How does a binder grip a surface where greasy side chains sit right beside positive charges? The helical face of tRNA 2-thiouridine synthesizing protein A poses that problem: its leucine, valine and isoleucine favor burial, while the neighboring lysines and arginine need water or a polar partner.

The target sequence: MSVDLDCTGLLCPLPVIKLAKTLPTVAVGDTVTVLADDPAAATDIPAWCRMRSQELVSASENQYVVRRVS

The starting binder, a nanobody: EVKLVESGGGLVQPGGSLRLSCAASGFTKPLVYSGWYRQTPGKQRDLVADIILFMPEDYGDSVKGRFTISRDNTKNTVYLQMNSLKPEDTAVYYCAALAPYSDFDFYWGQGTQVTVSS

Backbone model:
């Protein structure tokens, strides 16, 4: 039910790109856990989830859990 | 209007080759992501190959060495050269792109059928 996506060391927009390209490969209801240490990810990933109507399950320092809703 | 249009699919015998094309129109700036996915009934889309700006091309494990993705930046077109085709490569192949900037909207083509069968 969960896929890990290691974006450590990558700068924007790469963490969002990797999230966006990975999400279609998991089932609806599954999660992708993004590890990203670029400070921009703290803004970009939640904004992307809102824009694409996907669920941000949790966001903590350098870790974002996103659930595929559609 | 933003559109991705795939072409080049068809029926081919095992061991054969096909070249898929994806023409992108309605984008006013260069794409930062282009990719090919494939899907069989009842399954999620599998990543076949993609190009991300500043990154080497990437391939799914089952197609490495047999498929090649390339891009013609002057035409906003991405290609998938598929060699040494196997029956398990049978699927609908979808072109995908991310819109540049702002909202990272993910666009899909309508798909092109590839059938590998004797």
């Amino acid at each position: 039910m969960s896929v890990d996506l290691d974006c450590t060391g990558l700068l924007c927009p790469l963490p969002v790109i990797k999230l966006a390209k990975t999400l279609p490969t998991v089932a609806v209801g599954d999660t992708v856990t993004v590890l990203a240490d670029d400070p921009a990810a703290a803004t970009d990933i939640p904004a992307w989830c809102r824009m694409r109507s996907q669920e941000l399950v949790s966001a903590s320092e350098n870790q974002y859990v996103v659930r595929r809703v559609s | 209007e933003v559109k991705l249009v795939e072409s080049g699919g068809g029926l081919v015998q095992p061991g054969g080759s096909l070249r898929l094309s994806c023409a992108a129109s309605g984008f006013t700036k260069p794409l930062v992501y282009s990719g090919w996915y494939r899907q069989t009934p009842g399954k999620q889309r599998d990543l076949v190959a993609d190009i991300i700006l500043f990154m080497p091309e990437d391939y799914g494990d089952s197609v490495k060495g047999r498929f090649t993705i390339s891009r013609d930046n002057t035409k906003n077109t991405v290609y998938l050269q598929m060699n040494s085709l196997k029956p398990e490569d049978t699927a609908v192949y979808y072109c995908a792109a991310l819109a540049p900037y702002s909202d990272f909207d993910f666009y899909w083509g309508q798909g092109t059928q590839v059938t590998v069968s004797s």

All structures and binding outcomes here are computed predictions, not measurements. Numbering runs sequentially along each chain, not by an antibody scheme. Each round changes the nanobody, starting from the parent, the best design so far.

Round 1 makes p.Tyr33Ser in CDR1 and p.Leu53Ser in CDR2, and predicted affinity falls. The parent's Tyr33 rests against target Ile17 and Lys21, while its Leu53 has no consistent partner. The variant cannot be placed reliably, plausibly because serine is too small to replace the ring.

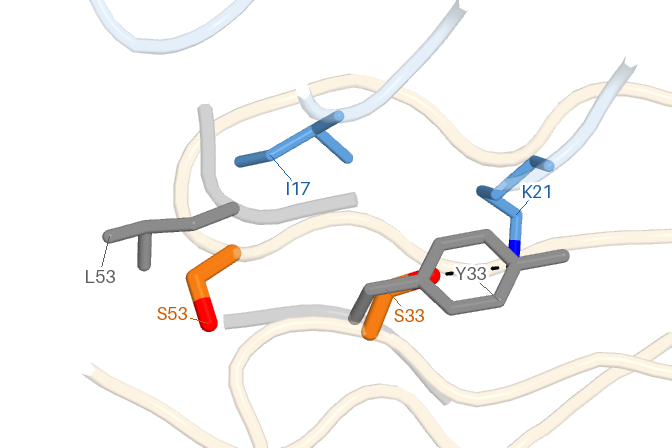
The p.Tyr33Ser and p.Leu53Ser changes near target Ile17 and Lys21, with old side chains gray, new ones orange and target residues blue. Only one of the repeated predictions is pictured each time, with dashes for its possible hydrogen bonds; the discussion ignores those that don't recur across predictions.

Round 2 tries p.Tyr33Phe with p.Met55Glu in CDR2. It ranks about the same, so the parent stays. Phenylalanine keeps target Lys21 but loses Ile17, and glutamate lies against target Leu14 as methionine did. Binder Leu47 and Asp58 also pick up the target's Lys21, without a net benefit.

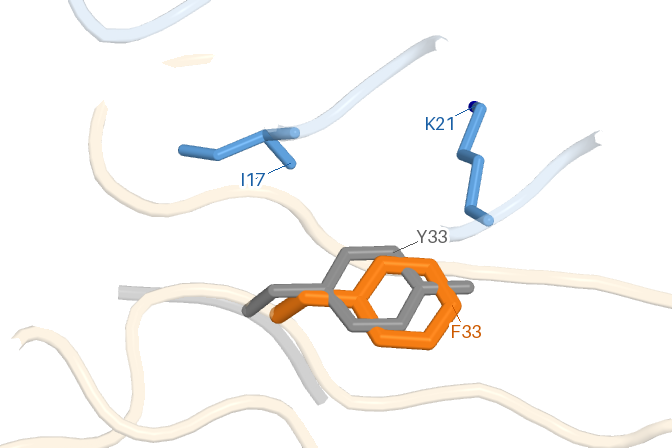
The p.Tyr33Phe change beside target Ile17 and Lys21.

Round 3 puts p.Leu98Tyr and p.Asp103Glu into CDR3 and ranks far worse. In the parent, Leu98 covers target Ile17 and Ala20, and binder Asp103 touches target Met51. No dependable pose remains. Tyrosine may be too bulky so close to the helix, though neither change is tested alone.

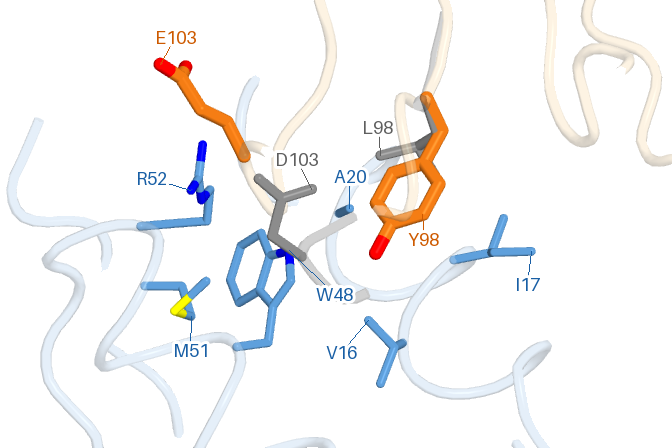
Changes p.Leu98Tyr and p.Asp103Glu on the parent's pose, near target Ile17, Ala20 and Met51.

Round 4 pairs p.Tyr33Phe with p.Asp58Glu in CDR2. Predicted affinity rises, and both changes carry forward. The parent's Asp58 has no stable contact, but glutamate, one methylene longer, forms salt bridges with both target Lys18 and Lys21. Binder Phe33 behaves as in round 2, so the acid's longer reach is a plausible, though unisolated, explanation.

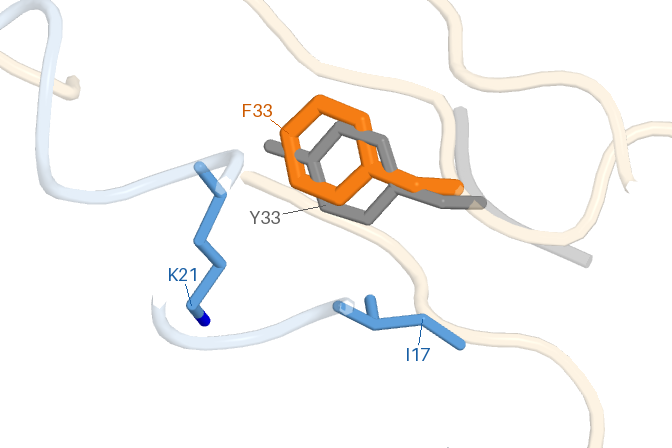
Target Ile17 and Lys21 around p.Tyr33Phe.

Round 5 combines p.Asp50Leu, p.Glu58Asp and p.Asp105Glu, and predicted affinity falls steeply. All three original acids make salt bridges: Asp50 in CDR2 to target Lys21, Glu58 to both lysines, and Asp105 in CDR3 to target Arg52. Removing one charge and shifting two probably disrupts this pairing, and the binder's placement becomes uncertain.

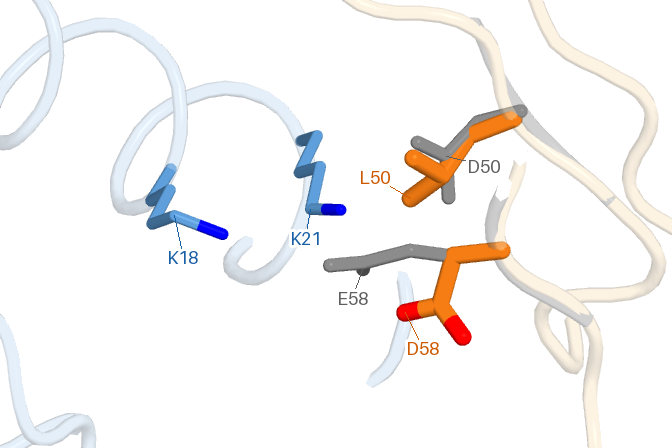
Changes p.Glu58Asp and p.Asp50Leu on the parent's pose, near target Lys18 and Lys21.

With p.Phe33Tyr and p.Ile52Trp, round 6 ranks far worse. The parent's Ile52, in CDR2, nestles against target Ile17 and Lys21. Tyrosine is already tolerated at binder position 33 in the starting design, so crowding by tryptophan seems the likelier reason that no clear pose emerges.

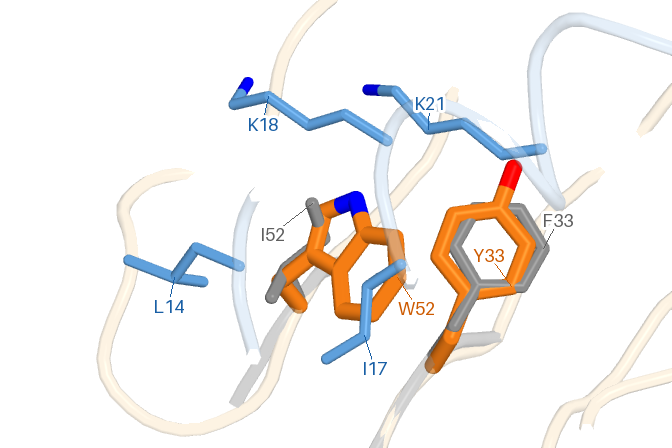
Changes p.Ile52Trp and p.Phe33Tyr on the parent's pose, near target Ile17 and Lys21.

Round 7 introduces p.Glu58Arg and p.Asp105Gly, with a large fall in predicted affinity. Arginine brings positive charge to a position facing two target lysines, while glycine removes an acid paired with target Arg52. Either could explain the lack of a trustworthy complex.

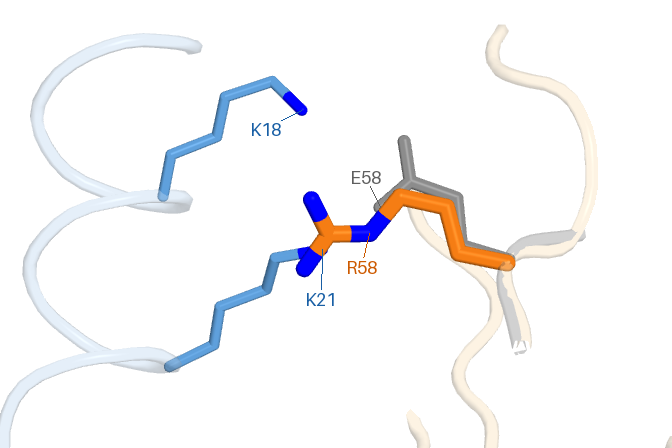
The p.Glu58Arg change on the parent's pose, with target Lys18 and Lys21.

In round 8, p.Ile52Asp joins p.Leu98Tyr, and the design ranks far worse. Both original side chains cover target Ile17, and the variant finds no settled position. An aspartate there may be costly to strip of water, although the tyrosine also appears in round 3's decline.

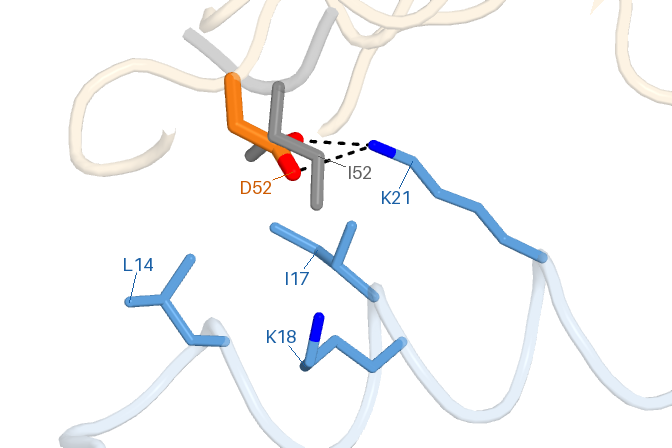
The p.Ile52Asp change among target Leu14, Ile17, Lys18 and Lys21.

Round 9 tests p.Glu58Gln and p.Asp105Ser. Predicted affinity falls sharply, leaving the pose unresolved. Both replacements can hydrogen bond, but neither can make the parent's salt bridges to target Lys18, Lys21 or Arg52. Polarity alone seems insufficient in at least one of these positions.

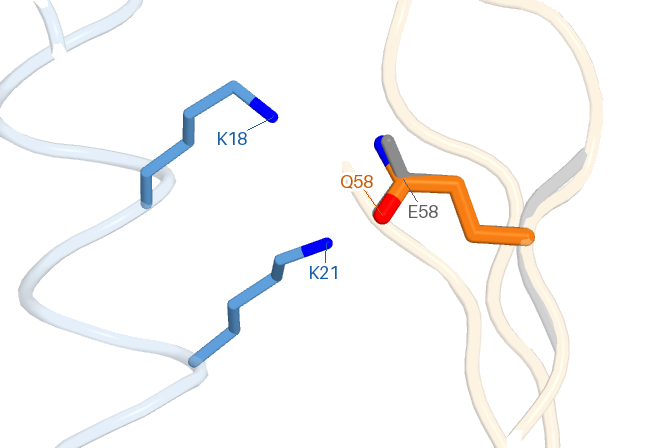
The p.Glu58Gln change on the parent's pose, with target Lys18 and Lys21.

Round 10 alters CDR3 with p.Leu98Ile, p.Phe104Gly and p.Asp105Glu, and ranks far worse. The parent's Phe104 fills a hydrophobic patch of target Pro13, Val16 and Trp48. Losing that ring with nothing to replace it may explain the uncertain placement, though the other changes could contribute.

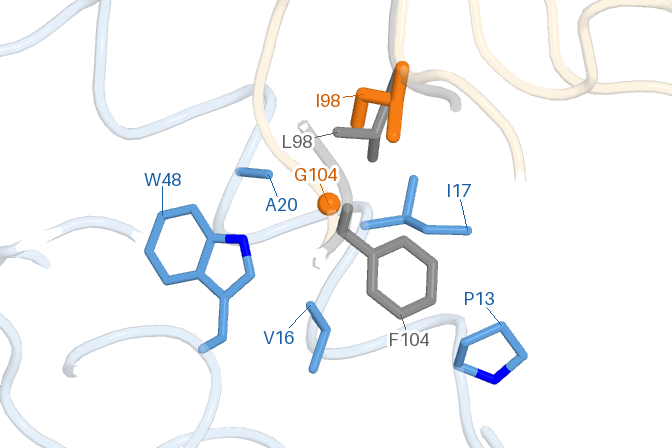
Changes p.Phe104Gly and p.Leu98Ile on the parent's pose, near target Pro13, Val16, Ile17 and Trp48.

After p.Phe33Asn and p.Glu58Pro in round 11, predicted affinity falls a long way. Target Lys21 loses both an aromatic neighbor and an acidic partner, and proline may also distort the binder's backbone. Without a credible pose, these remain possibilities.

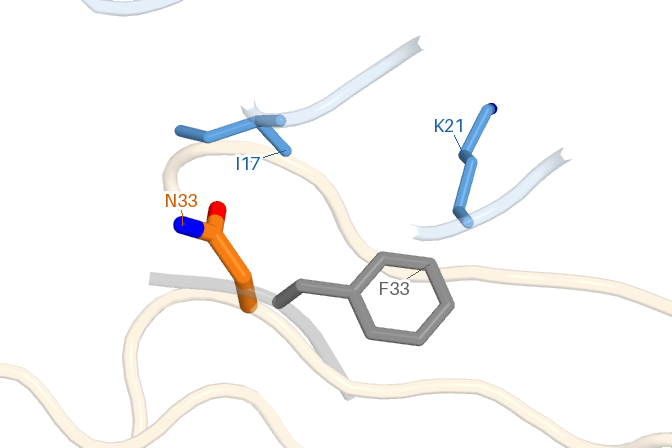
The p.Phe33Asn change on the parent's pose, with target Ile17 and Lys21.

Round 12 brings p.Met55Glu, p.Asp103Leu and p.Phe104Ala. It ranks better and becomes the parent. Binder position 103 gives up a salt bridge to target Arg52, and its new leucine meets target Val16, with a backbone hydrogen bond to Trp48. The alanine now lies against target Met51 and Arg52, making a backbone hydrogen bond to the latter. Leucine thus appears to inherit part of the lost ring's job. Binder Glu55 still touches target Leu14, while binder Asp105 loses its salt bridge.

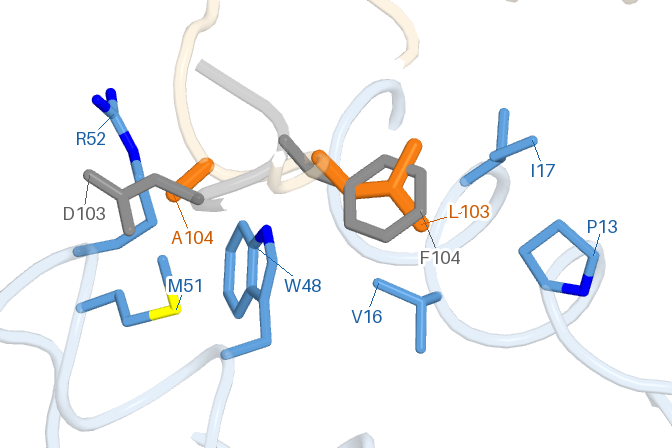
Changes p.Phe104Ala and p.Asp103Leu near target Val16, Trp48, Met51 and Arg52.

Round 13 makes p.Asp105Tyr and p.Phe106Leu in CDR3, and predicted affinity falls. Tyrosine gains contact with target Arg52. However, where phenylalanine presses on target Ala20 and Lys21, leucine only grazes Ala20 and Pro24. Binder Leu103 also leaves target Val16, so looser packing may outweigh the gain.

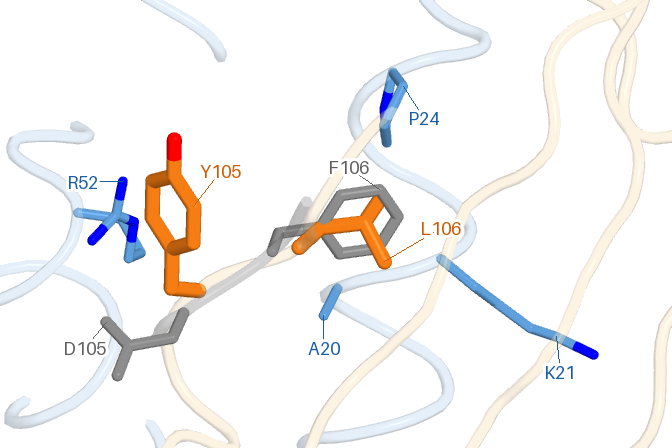
Changes p.Phe106Leu and p.Asp105Tyr near target Ala20, Lys21, Pro24 and Arg52.

Round 14 combines p.Phe54Gly, p.Leu98Ile and p.Phe106Leu. Predicted affinity holds roughly level, and the parent stays. Binder position 54, in CDR2, has no regular partner either way. The isoleucine skims target Ile17 and Ala20, and the new leucine shifts to target Pro24. Gains elsewhere, including a hydrogen bond from framework Gln44 to target Arg68, may offset lost CDR3 contacts.

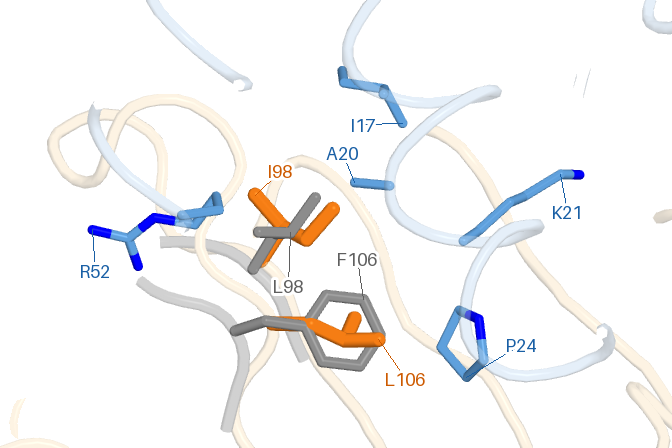
Changes p.Phe106Leu and p.Leu98Ile near target Ile17, Ala20, Lys21 and Pro24.

Carrying p.Ile52Leu and p.Phe106Arg, round 15 ranks far worse. Both original residues touch target Lys21, and the variant has no convincing pose. Arginine may be repelled by that lysine, while leucine's different branching may fit less well against target Ile17.

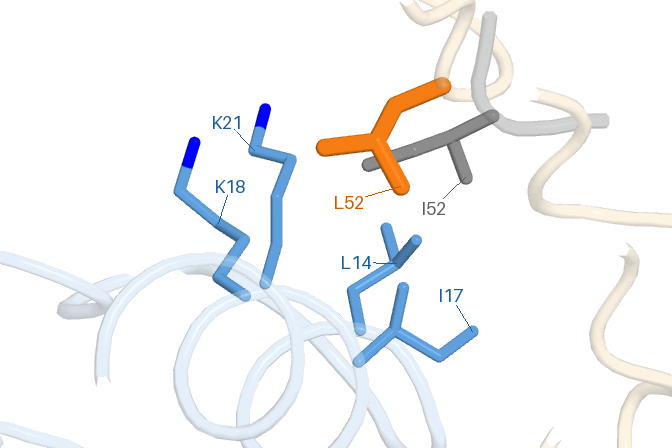
The p.Ile52Leu change among target Leu14, Ile17, Lys18 and Lys21.

Round 16 couples p.Val32Ile in CDR1 with p.Phe106Leu and ranks worse. Either side chain at binder position 32 reaches target Ile17, but the leucine again merely brushes target Ala20 and Pro24. That suggests the missing ring is the cost.

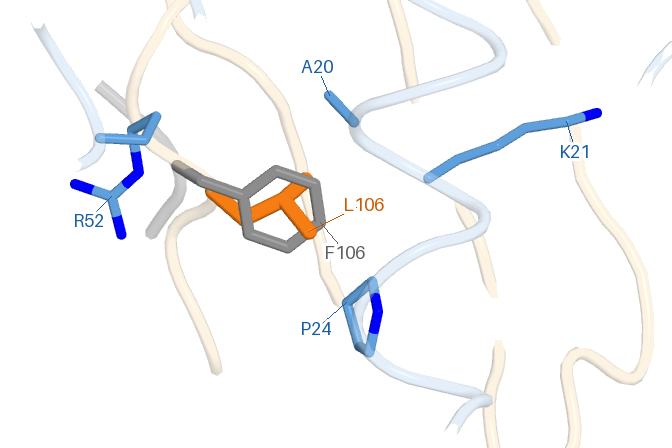
The p.Phe106Leu change beside target Ala20, Lys21 and Pro24.

In round 17, with p.Ala99Pro, p.Pro100Ala and p.Phe106Leu, predicted affinity falls. Binder positions 99 and 100 make no lasting contact before or after, but moving a proline may reshape CDR3. The new leucine makes only glancing contact, binder Leu98 leaves target Ile17, and binder Ala104 loses its hydrogen bond. A restored salt bridge from binder Asp105 to target Arg52 apparently cannot compensate.

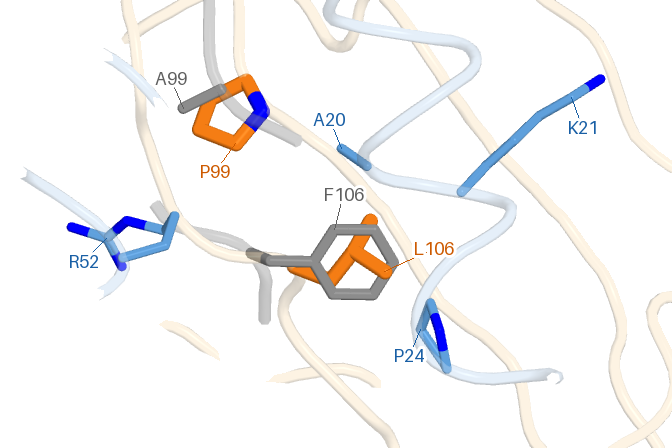
Changes p.Phe106Leu and p.Ala99Pro near target Ala20, Lys21, Pro24 and Arg52.

Round 18 applies p.Phe54Gly and p.Leu98Ile. Predicted affinity rises, and both are kept. The contacts do not explain why: glycine has no consistent partner, and isoleucine only lightly meets target Ile17 and Ala20. This design differs from round 14 solely by retaining Phe106, which supports phenylalanine over leucine there.

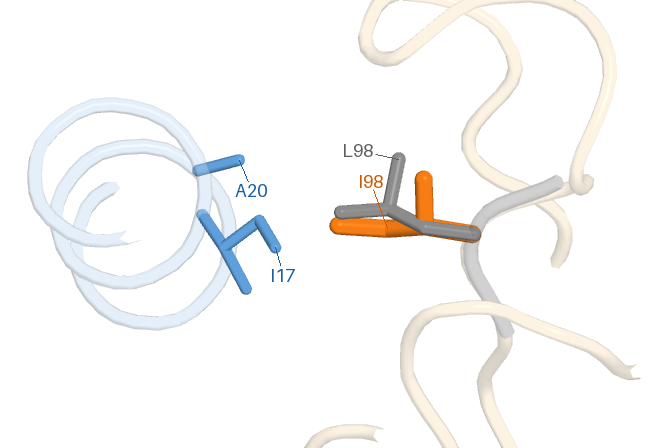
The p.Leu98Ile change beside target Ile17 and Ala20.

The round 18 design is the best overall and ranks far better than the start, with a confidently predicted interface. It carries p.Tyr33Phe, p.Phe54Gly, p.Met55Glu, p.Asp58Glu, p.Leu98Ile, p.Asp103Leu and p.Phe104Ala.

Its sequence: EVKLVESGGGLVQPGGSLRLSCAASGFTKPLVFSGWYRQTPGKQRDLVADIILGEPEEYGDSVKGRFTISRDNTKNTVYLQMNSLKPEDTAVYYCAAIAPYSLADFYWGQGTQVTVSS

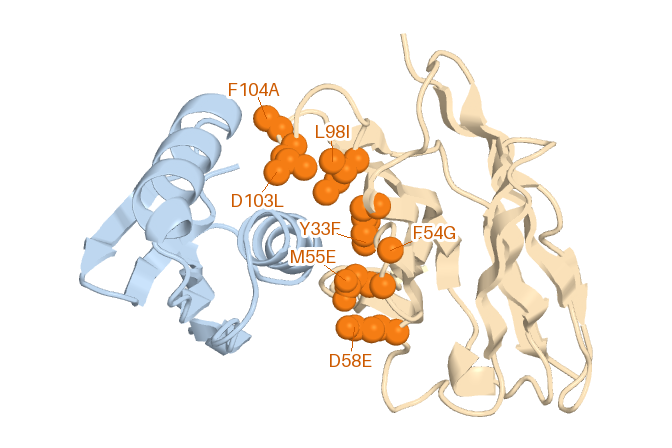
The final complex, with the target pale blue, the binder pale orange and side chains that differ from the start as orange spheres.

The predictions favor a binder that serves both halves of the target's Lys21, its hydrocarbon stem and its charged tip. On the binder, that means an aromatic ring at 33 and isoleucine at 52, which also cover target Ile17, plus acids at 50 and 58, where glutamate reaches target Lys18 too. Framework Tyr37, Gln44, Leu47 and Trp108 extend the interface but are never varied.

In CDR3, the predictions favor phenylalanine at 106 over target Ala20, an aliphatic side chain at 98, and a hydrophobic group against target Val16, supplied from either 103 or 104. The salt bridge from binder position 105 appears dispensable once Leu103 and Ala104 are present. Since the changes come in groups, the warnings are inferences: avoid small polar residues at 33, bulky rings at 52 or 98, charge at 52, loss of the acid at 58, and leucine or arginine at 106.